Shaping a nanobody to a charged helical surface

A helical surface that mixes acidic, basic and nonpolar side chains poses an awkward chemical problem. A binder must cover the greasy patches while giving each charge it buries a partner to replace the water it displaces. The target here, a lysozyme inhibitor LprI-like N-terminal domain-containing protein from Sphingomonas, offered such a surface to a nanobody. All the structures and binding effects described here were predicted by computation, and none was measured.

Target sequence: MDYRQCLCKVEKRADAEMVSQWRLTLAGLRKEDAENRREKANKPILVAGLLDSQRAWLKYRDAECNMVSSQAAGGTGYGELGAECSITLTRHRTEILRRRVDGLVRYLR

Starting nanobody sequence: QVQLVETGGGLVQPGGSLRLSCTASGFEFELARMTWYRQAPGKQRELVAVISPSGSSANYTDSVRGRFTISRDNTKNMVYLQMNSLKPEDTAVYYCNVFSDDSWGQGTQVTVSS

Folding the sequences together gives this model.
Amino acid sequence: MDYRQCLCKVEKRADAEMVSQWRLTLAGLRKEDAENRREKANKPILVAGLLDSQRAWLKYRDAECNMVSSQAAGGTGYGELGAECSITLTRHRTEILRRRVDGLVRYLR
Amino acid sequence: QVQLVETGGGLVQPGGSLRLSCTASGFEFELARMTWYRQAPGKQRELVAVISPSGSSANYTDSVRGRFTISRDNTKNMVYLQMNSLKPEDTAVYYCNVFSDDSWGQGTQVTVSS
């Protein structure tokens, strides 16, 4: 397996881990929204904000890693830099999503 | 659950064109990278194209670059593969898929033969 094939597998795994964490985070915030609704709390819908945040972040990842790839075009390390960018940003996003439903996030209610 | 339905395959002469469609459901379509794969008889399934969640970025395997175009419509939960300048070696069953998932539809057969 060459380096580019290895990067493709690592990138797929990072994306799958993010999707898995996204679903856990979504479920946690849906539960909190339902509790707020039962208590008739006048709070923003958390799931709507989560969705908006994820859409914006996905566009950011695409633009940033396209820029990384574009700067490498015609040089060495070209396609690999884009994949490495995607892996790095996706792993960081997964941690942000995890913290959204971990004990640290409860202070933000 | 992920559900994927591929359509648009058929028999076409070399140099011809086809447009494949994929209807997707059961997941957050607009948040997912989408792919096309193909599998020729006796060969392993291979990645053909990938498109970003917004549709603003796409990448292709070298053998199809310049001939195939992946696109998506997030309002309809659809992915497309426009295939131009078809060659006999493009003969395969074509599958759409979610980039990070192993759920597969039945695929659509493309046969390029004179």
């Amino acid at each position: 397996m060459d380096y580019r094939q290895c990067l493709c597998k690592v990138e797929k795994r990072a994306d799958a881990e993010m999707v898995s964490q996204w679903r856990l985070t979504l479920a946690g915030l849906r539960k909190e929204d339902a509790e707020n609704r039962r208590e008739k709390a006048n709070k923003p819908i958390l799931v709507a904000g989560l969705l908006d945040s994820q859409r914006a972040w996905l566009k950011y990842r695409d633009a940033e890693c396209n820029m990384v790839s574009s700067q490498a075009a015609g040089g060495t390390g070209y396609g690999e830099l884009g994949a490495e960018c995607s892996i790095t940003l996706t792993r960081h996003r997964t941690e942000i999503l995890r913290r959204r439903v971990d004990g640290l996030v409860r202070y933000l209610r | 659950q992920v559900q994927l339905v591929e359509t648009g395959g058929g028999l076409v002469q070399p140099g011809g064109s086809l447009r494949l469609s994929c209807t997707a459901s059961g997941f957050e379509f607009e948040l997912a990278r989408m792919t096309w794969y193909r599998q020729a008889p006796g060969k392993q399934r291979e990645l053909v194209a990938v498109i970003s969640p917004s549709g603003s970025s796409a990448n292709y395997t070298d053998s199809v670059r310049g001939r195939f175009t992946i696109s998506r419509d997030n309002t309809k939960n659809m992915v497309y593969l426009q295939m131009n300048s078809l060659k006999p070696e493009d003969t395969a069953v074509y599958y759409c898929n979610v980039f990070s998932d192993d759920s597969w539809g039945q695929g659509t057969q493309v046969t390029v033969s004179s």

Residues are numbered sequentially along each chain, not by an antibody scheme. Every replacement was made in the binder, and each design was compared with the parent sequence, meaning the best one up to that point.

In the starting model, the binder's CDR1 loop paired Glu30 with target Arg55 and laid Leu31 against target Trp22, Gln54 and Leu58. Binder Arg33 formed salt bridges with target Glu11 and Asp15 and a hydrogen bond with Ser86, although it lay near the target's like-charged Arg61. Pro53 in CDR2 rested on target Leu58, and framework Tyr37 hydrogen-bonded to target Lys12. In CDR3, Phe99 lay against target Glu11, Lys12 and Asp15, and Ser100 against target Asp15 and Ala16.

Replacing Phe99 with Ile was predicted to impair binding. The aromatic ring had spanned target Glu11, Lys12 and Asp15, whereas the Ile design could not be placed with confidence. Charged side chains have nonpolar carbon stems, and a flat ring may cover these better than a short, branched side chain can.

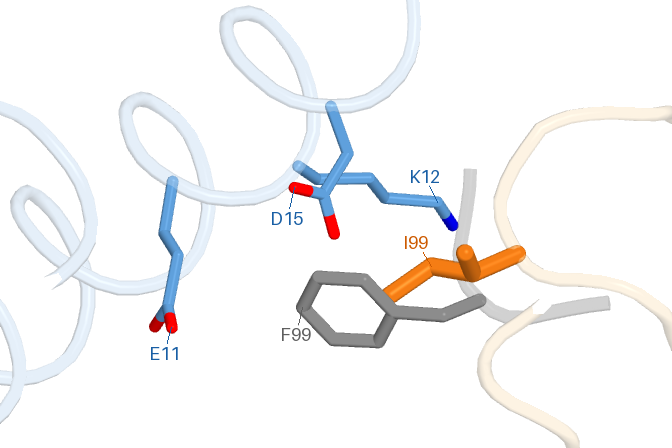
Phe99 to Ile beside target Glu11, Lys12 and Asp15, with the old side chain gray, the new one orange and target residues blue. Here and below, any dashes link polar atoms that lie close in one sampled model; the text follows the consensus of the predictions, so the two can differ.

Glu28 to Ile, in CDR1, scored far below the parent sequence. The glutamate had only grazed target Trp22 and Leu26, and the replacement left no reliable model of the complex. Such light contacts did not explain so large a loss.

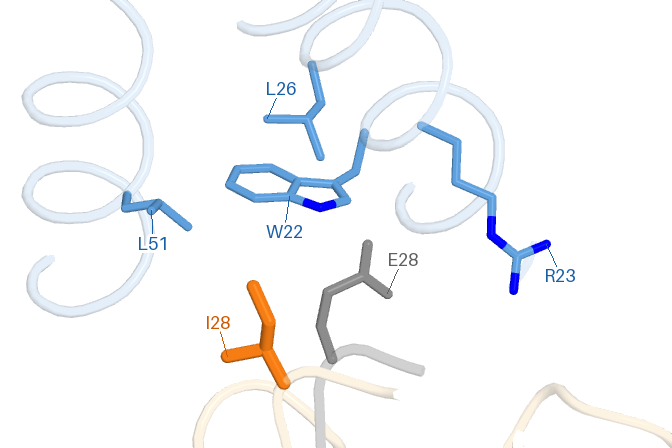
Glu28 to Ile near target Trp22, Arg23, Leu26 and Leu51.

The next design combined Glu30 to Asp, Ser56 to Gly and Ser100 to His, and the modelled interface improved greatly. Asp30 kept the salt bridge to target Arg55 with less packing, and Gly56 brushed target Asn66 where the serine had brushed Asp62. His100 retained the contacts with target Asp15 and Ala16 and extended to Val19. Elsewhere, binder Ser57 settled against target Asp62, while Leu31 drew away from target Gln54. The histidine's wider reach was a plausible benefit, but the three effects could not be separated. This became the parent sequence.

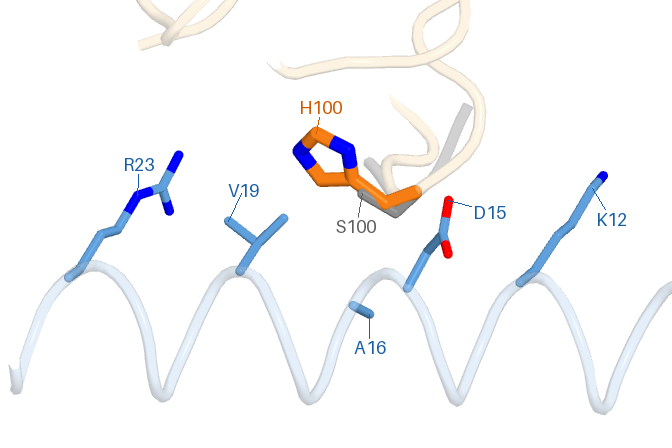
Ser100 to His with target Lys12, Asp15, Ala16, Val19 and Arg23.

Arg33 to Gln, in CDR1, was computed to be unfavorable. The neutral amide sat only loosely near target Glu11, Asp15 and Arg61, giving up the salt bridges and the hydrogen bond to target Ser86. A new salt bridge between the binder's Asp62 and the target's Arg4 did not make up the difference. Pairing with the acids was apparently worth the cost of putting a positive charge near Arg61.

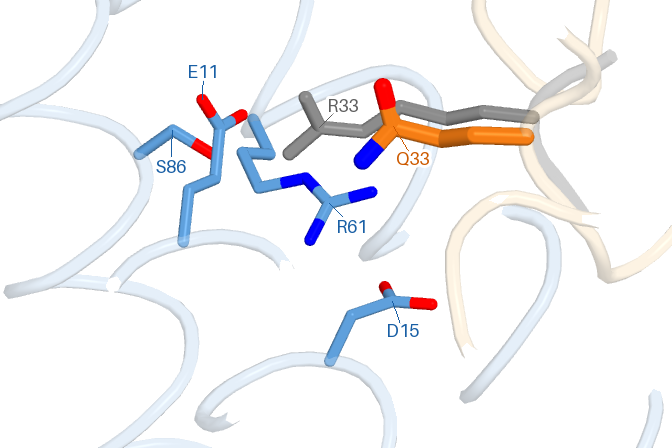
Arg33 to Gln among target Glu11, Asp15, Arg61 and Ser86.

Changing Pro53 to Leu made the nanobody much less likely to bind, by the model. Proline had nestled against target Leu58, and with leucine no dependable pose emerged. Both are nonpolar, so the loss may have reflected proline's compact shape or the restraint its ring places on the CDR2 backbone.

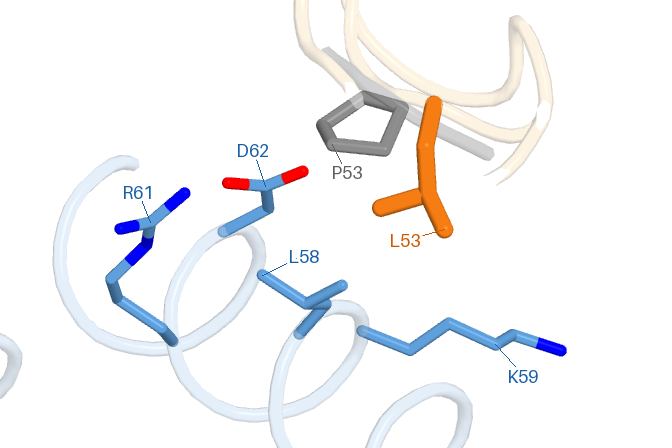
Pro53 to Leu beside target Leu58, Lys59, Arg61 and Asp62.

Ala58 to Asn, in CDR2, together with Phe99 to Asp, scored below the parent sequence. Binder position 58 made no lasting contact in either form, and Asp99 kept only target Lys12 of the ring's partners. The nanobody shifted, letting the Gly56 backbone hydrogen-bond to target Asp62 and Asn66 but pulling Arg33 away from target Asp15, Arg61 and Ser86. A small acid probably suited a spot flanked by target acids poorly, though it was not tested alone.

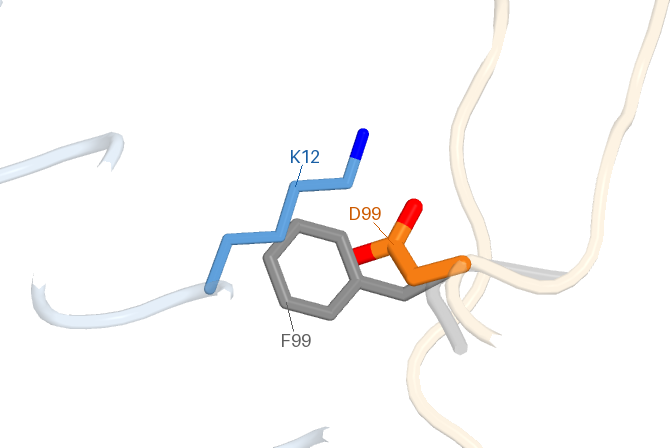
Phe99 to Asp near target Lys12, with the old binder laid onto the new pose.

Ala32 to Gln, in CDR1, was predicted to improve binding. Alanine had made no steady contact, while the longer glutamine just reached target Val19, and binder Ser57 lost its packing against target Asp62. A little extra coverage of the valine may have helped, but these small changes did not fully explain the gain. Gln32 was carried forward in the parent sequence.

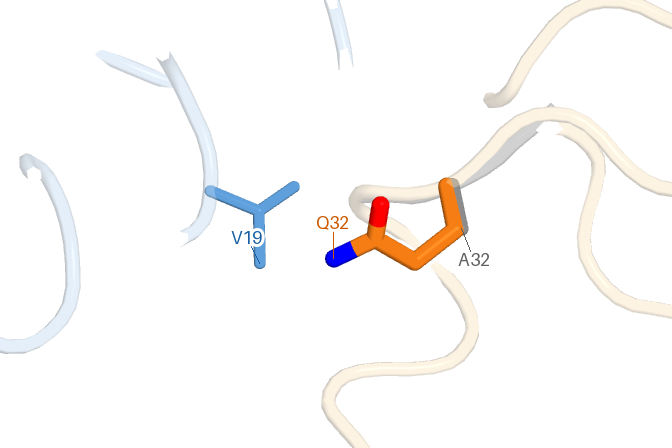
Ala32 to Gln beside target Val19.

With Glu28 to Asp and Phe99 to Met, the modelled interface deteriorated. In the current parent sequence, Glu28 formed a salt bridge with target Arg23, which the shorter aspartate failed to keep. Met99 held none of the ring's contacts. The pose moved, giving binder Ser54 and Gly56 hydrogen bonds around target Asp62 and Asn66, but Arg33 lost its packing on target Glu11 and its bond to Ser86, and Tyr37 let go of target Lys12. Either replacement could have been responsible.

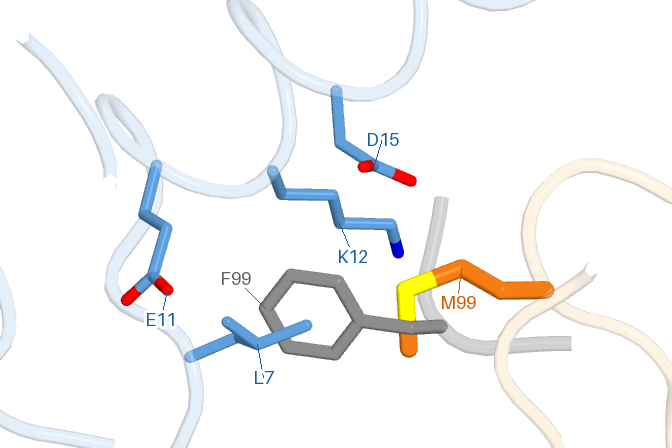
Phe99 to Met with target Leu7, Glu11, Lys12 and Asp15.

Ser54 to Tyr and Gly56 to Leu, both in CDR2, were jointly computed to be unfavorable. Serine had rested on target Lys59, and tyrosine spread over Arg55 and Leu58 as well. Leu56 lightly met target Lys59 and Asp62, where glycine had had no steady partner. However, binder Ser57 lost a hydrogen bond that it made to target Asn66 in the parent sequence. The added bulk may have disturbed the loop's seating, a reminder that more contact need not mean a better fit.

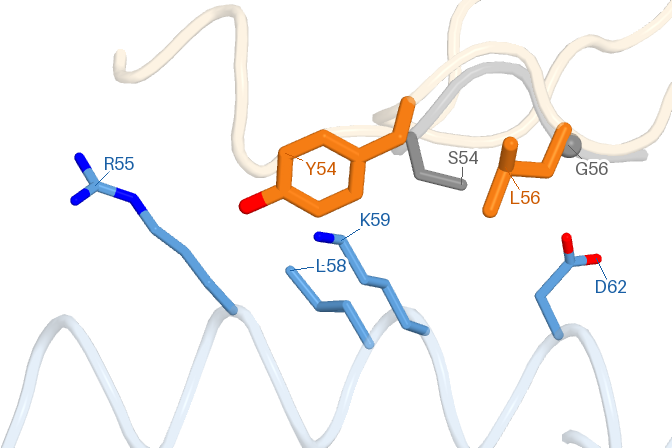
Ser54 to Tyr and Gly56 to Leu against target Arg55, Leu58, Lys59 and Asp62.

A design carrying Arg33 to Lys and His100 to Phe was predicted to impair binding severely. Lysine kept the salt bridge to target Glu11 and stayed near Arg61, but lost Asp15 and Ser86. Phe100 also left target Asp15, lying instead on Ala16, Val19 and Arg23. Binder Asp102 gained a salt bridge to target Lys12 as Tyr37 lost its bond there. Arginine's broad guanidinium group can serve several partners at once, and histidine can donate hydrogen bonds, so both replacements plausibly left the target's Asp15 less well accommodated.

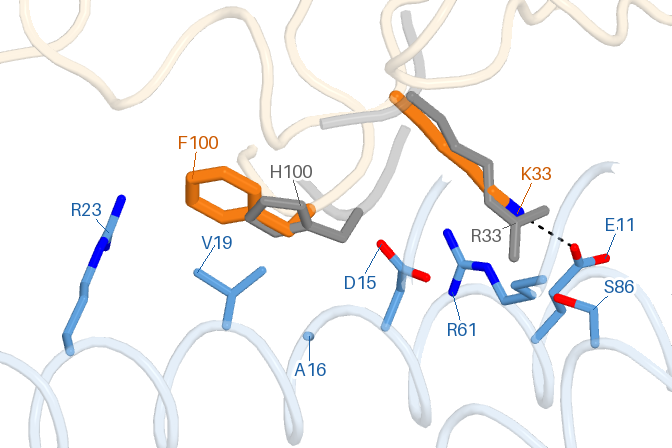
Arg33 to Lys and His100 to Phe with target Glu11, Asp15, Ala16, Val19, Arg23, Arg61 and Ser86.

Gly56 to Phe combined with Phe99 to Val scored well below the parent sequence. No trustworthy pose was found, so the new contacts were unknown. The design removed the ring from target Glu11, Lys12 and Asp15 while adding bulk at a CDR2 position that had no steady partner, and either could have mattered.

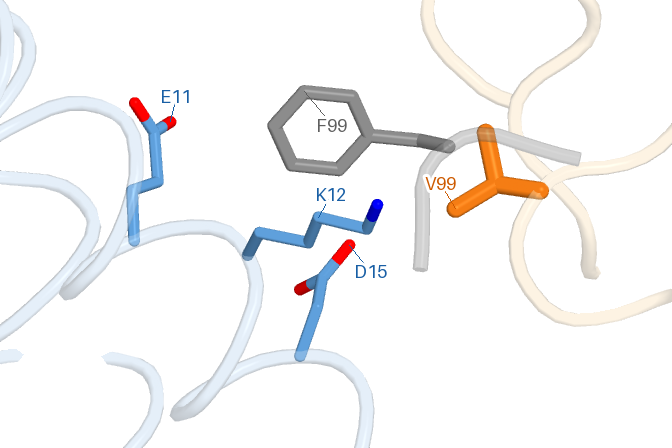
Phe99 to Val beside target Glu11, Lys12 and Asp15.

Phe99 to Leu, made alone, was computed to be strongly unfavorable. Leucine held on to target Lys12 but not Glu11 or Asp15. Binder Gln32 and Arg33 packed more closely on target Val19 and Asp15, respectively, and Ser54 traded its contact with target Lys59 for a hydrogen bond to Asp62. Binder Tyr37 and Ser57 lost their hydrogen bonds. Taken with the isoleucine result, this suggested that position 99 needed the breadth of the ring as well as its hydrophobicity.

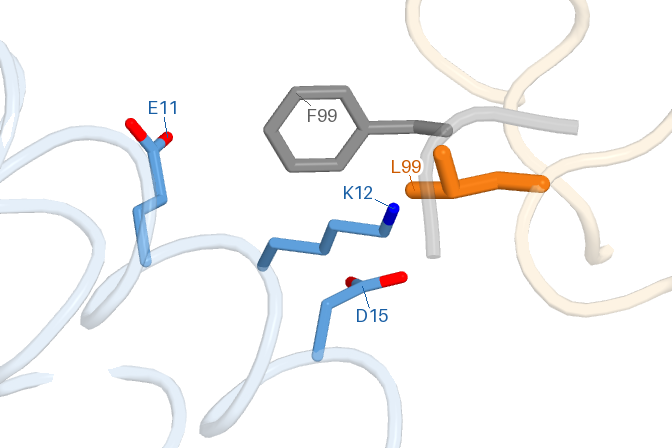
Phe99 to Leu beside target Glu11, Lys12 and Asp15.

When Glu28 to Asp was paired with Ser52 to Asp, the modelled interface deteriorated sharply. Asp28 again missed target Arg23 and merely skimmed Trp22. In CDR2, Ser52 had been in faint contact with target Asp62, and the new aspartate pressed a negative charge against that acid. A lost attraction and an added repulsion probably both contributed.

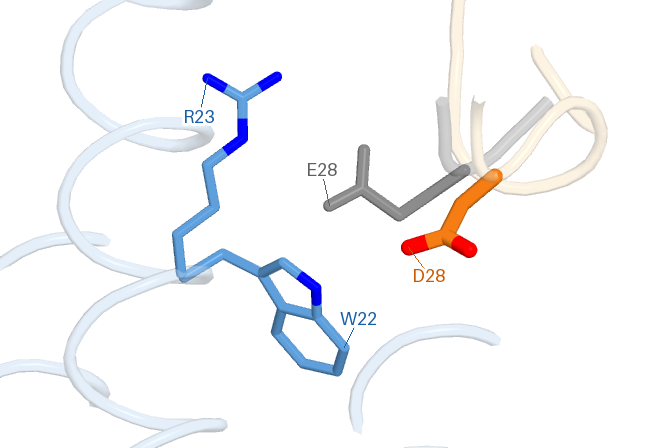
Glu28 to Asp near target Trp22 and Arg23.

Three CDR2 replacements, Ser52 to Leu, Pro53 to Ser and Ser57 to Glu, left the nanobody far less likely to bind, by the model. Leu52 lay against target Asp62, and Glu57 kept the hydrogen bond to target Asn66 while adding packing there. Ser53 only skirted target Leu58 and Asp62, and binder Arg33 and Ser54 lost packing on target Glu11 and Lys59, respectively. Losing the proline's fit was a possible cause, as was crowding the acidic Asp62 with a nonpolar group.

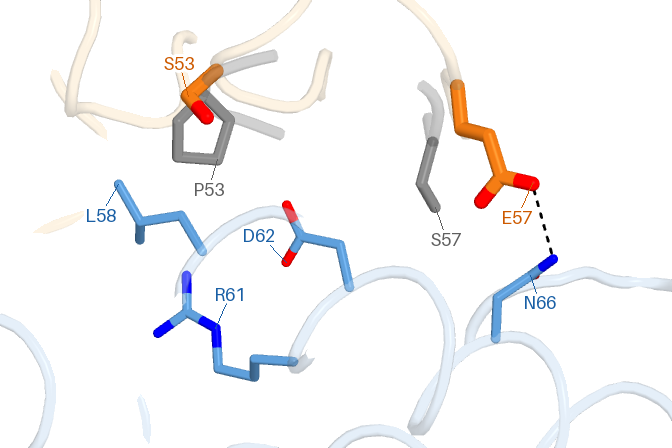
Ser57 to Glu and Pro53 to Ser with target Leu58, Arg61, Asp62 and Asn66.

Asp30 to Glu, restoring the starting residue, together with Asp101 to Glu in CDR3, scored above the parent sequence. Position 30 bridged to target Arg55 with either acid, and position 101 had no steady contact with either. The visible gain was that binder His100 now also lay against target Lys12. The extra length at 101 may have adjusted the loop, but the contacts did not reveal which replacement helped. Both entered the parent sequence.

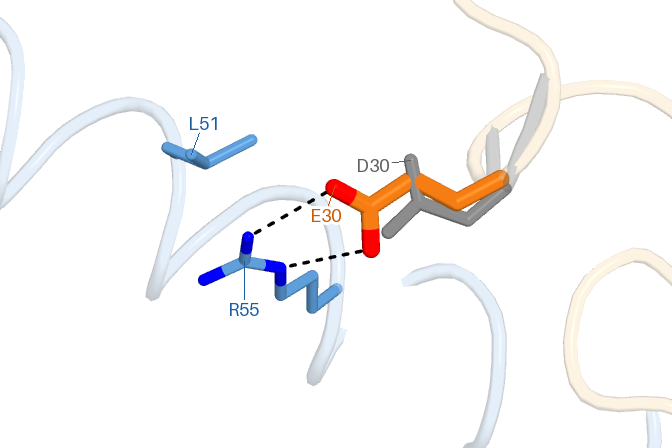
Asp30 to Glu near target Leu51 and Arg55.

Glu28 to Met, Gln32 to Phe and Phe99 to Lys were together predicted to impair binding greatly. The complex could not be modelled with confidence. The design had given up the acid that paired with target Arg23, enlarged the residue beside target Val19, and put a positive charge in place of the ring next to target Lys12. Their separate costs were unknown.

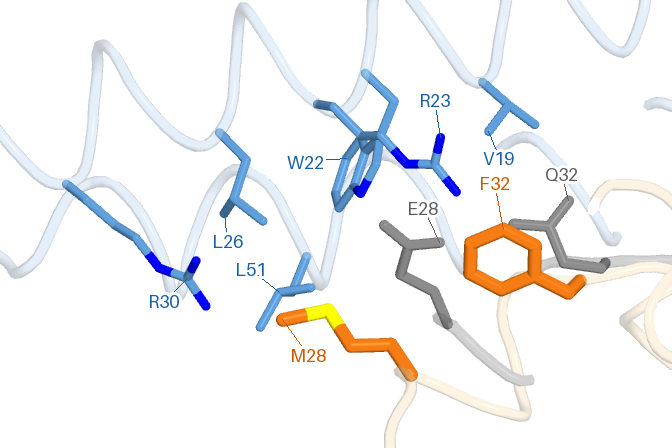
Glu28 to Met and Gln32 to Phe with target Val19, Trp22, Arg23, Leu26, Arg30 and Leu51.

Glu30 to Asp, Gln32 to Phe and His100 to Gly gave a design that scored far below the parent sequence. Asp30 kept the salt bridge to target Arg55 and Phe32 packed more fully on target Val19, but glycine abandoned the histidine's contacts with target Lys12, Asp15, Ala16 and Val19. In the shifted pose, binder Arg33 packed on target Asp15, and Ser52 and Ser54 took over from Ser57 in hydrogen-bonding to target Asp62. The links from binder Glu28 to target Arg23 and from Tyr37 to target Lys12 broke. Removing the histidine was a likely contributor, though it was not isolated.

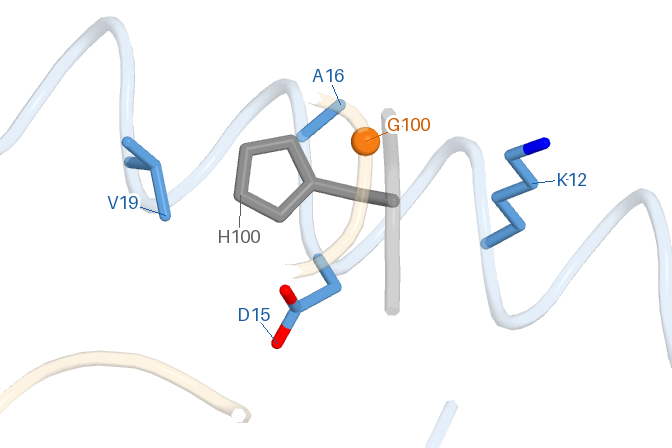
His100 to Gly beside target Lys12, Asp15, Ala16 and Val19.

The best design overall was the one that introduced Glu101. It differed from the start by Ala32 to Gln, Ser56 to Gly, Ser100 to His and Asp101 to Glu. It scored far above the starting sequence, and its interface was predicted with confidence.

Best nanobody sequence: QVQLVETGGGLVQPGGSLRLSCTASGFEFELQRMTWYRQAPGKQRELVAVISPSGGSANYTDSVRGRFTISRDNTKNMVYLQMNSLKPEDTAVYYCNVFHEDSWGQGTQVTVSS

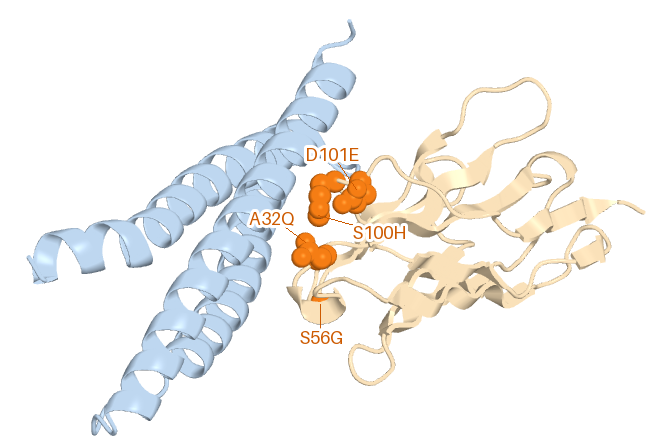
The whole final complex, with the target pale blue, the binder pale orange and side chains that differ from the start as orange spheres.

On the target helix running from Glu11 to Val19, the predictions favored a broad aromatic ring at binder position 99, an arginine at 33 to pair with Glu11 and Asp15 and also reach Ser86, and Tyr37 to hydrogen-bond with Lys12. Gln32 was preferred to alanine, and His100 lay along the same helix, although its benefit was seen only alongside other replacements. The target's Arg23 was matched by a full-length glutamate at binder position 28, while its Arg55 accepted either acid at 30.

The target's nonpolar patch of Trp22, Leu51 and Leu58 was covered by binder Leu31, which was never varied, with the compact Pro53 adjoining on Leu58. Around target Lys59, Asp62 and Asn66, the best model used small, neutral serines at binder positions 52, 54 and 57, with glycine at 56. The predictions argued against aliphatic substitutes for Phe99, removing Arg33 or Pro53, and shortening or neutralizing Glu28. More tentatively, since the evidence came from combined replacements, they disfavored stripping the side chain from position 100, adding bulk to CDR2 and placing an acid against the target's Asp62.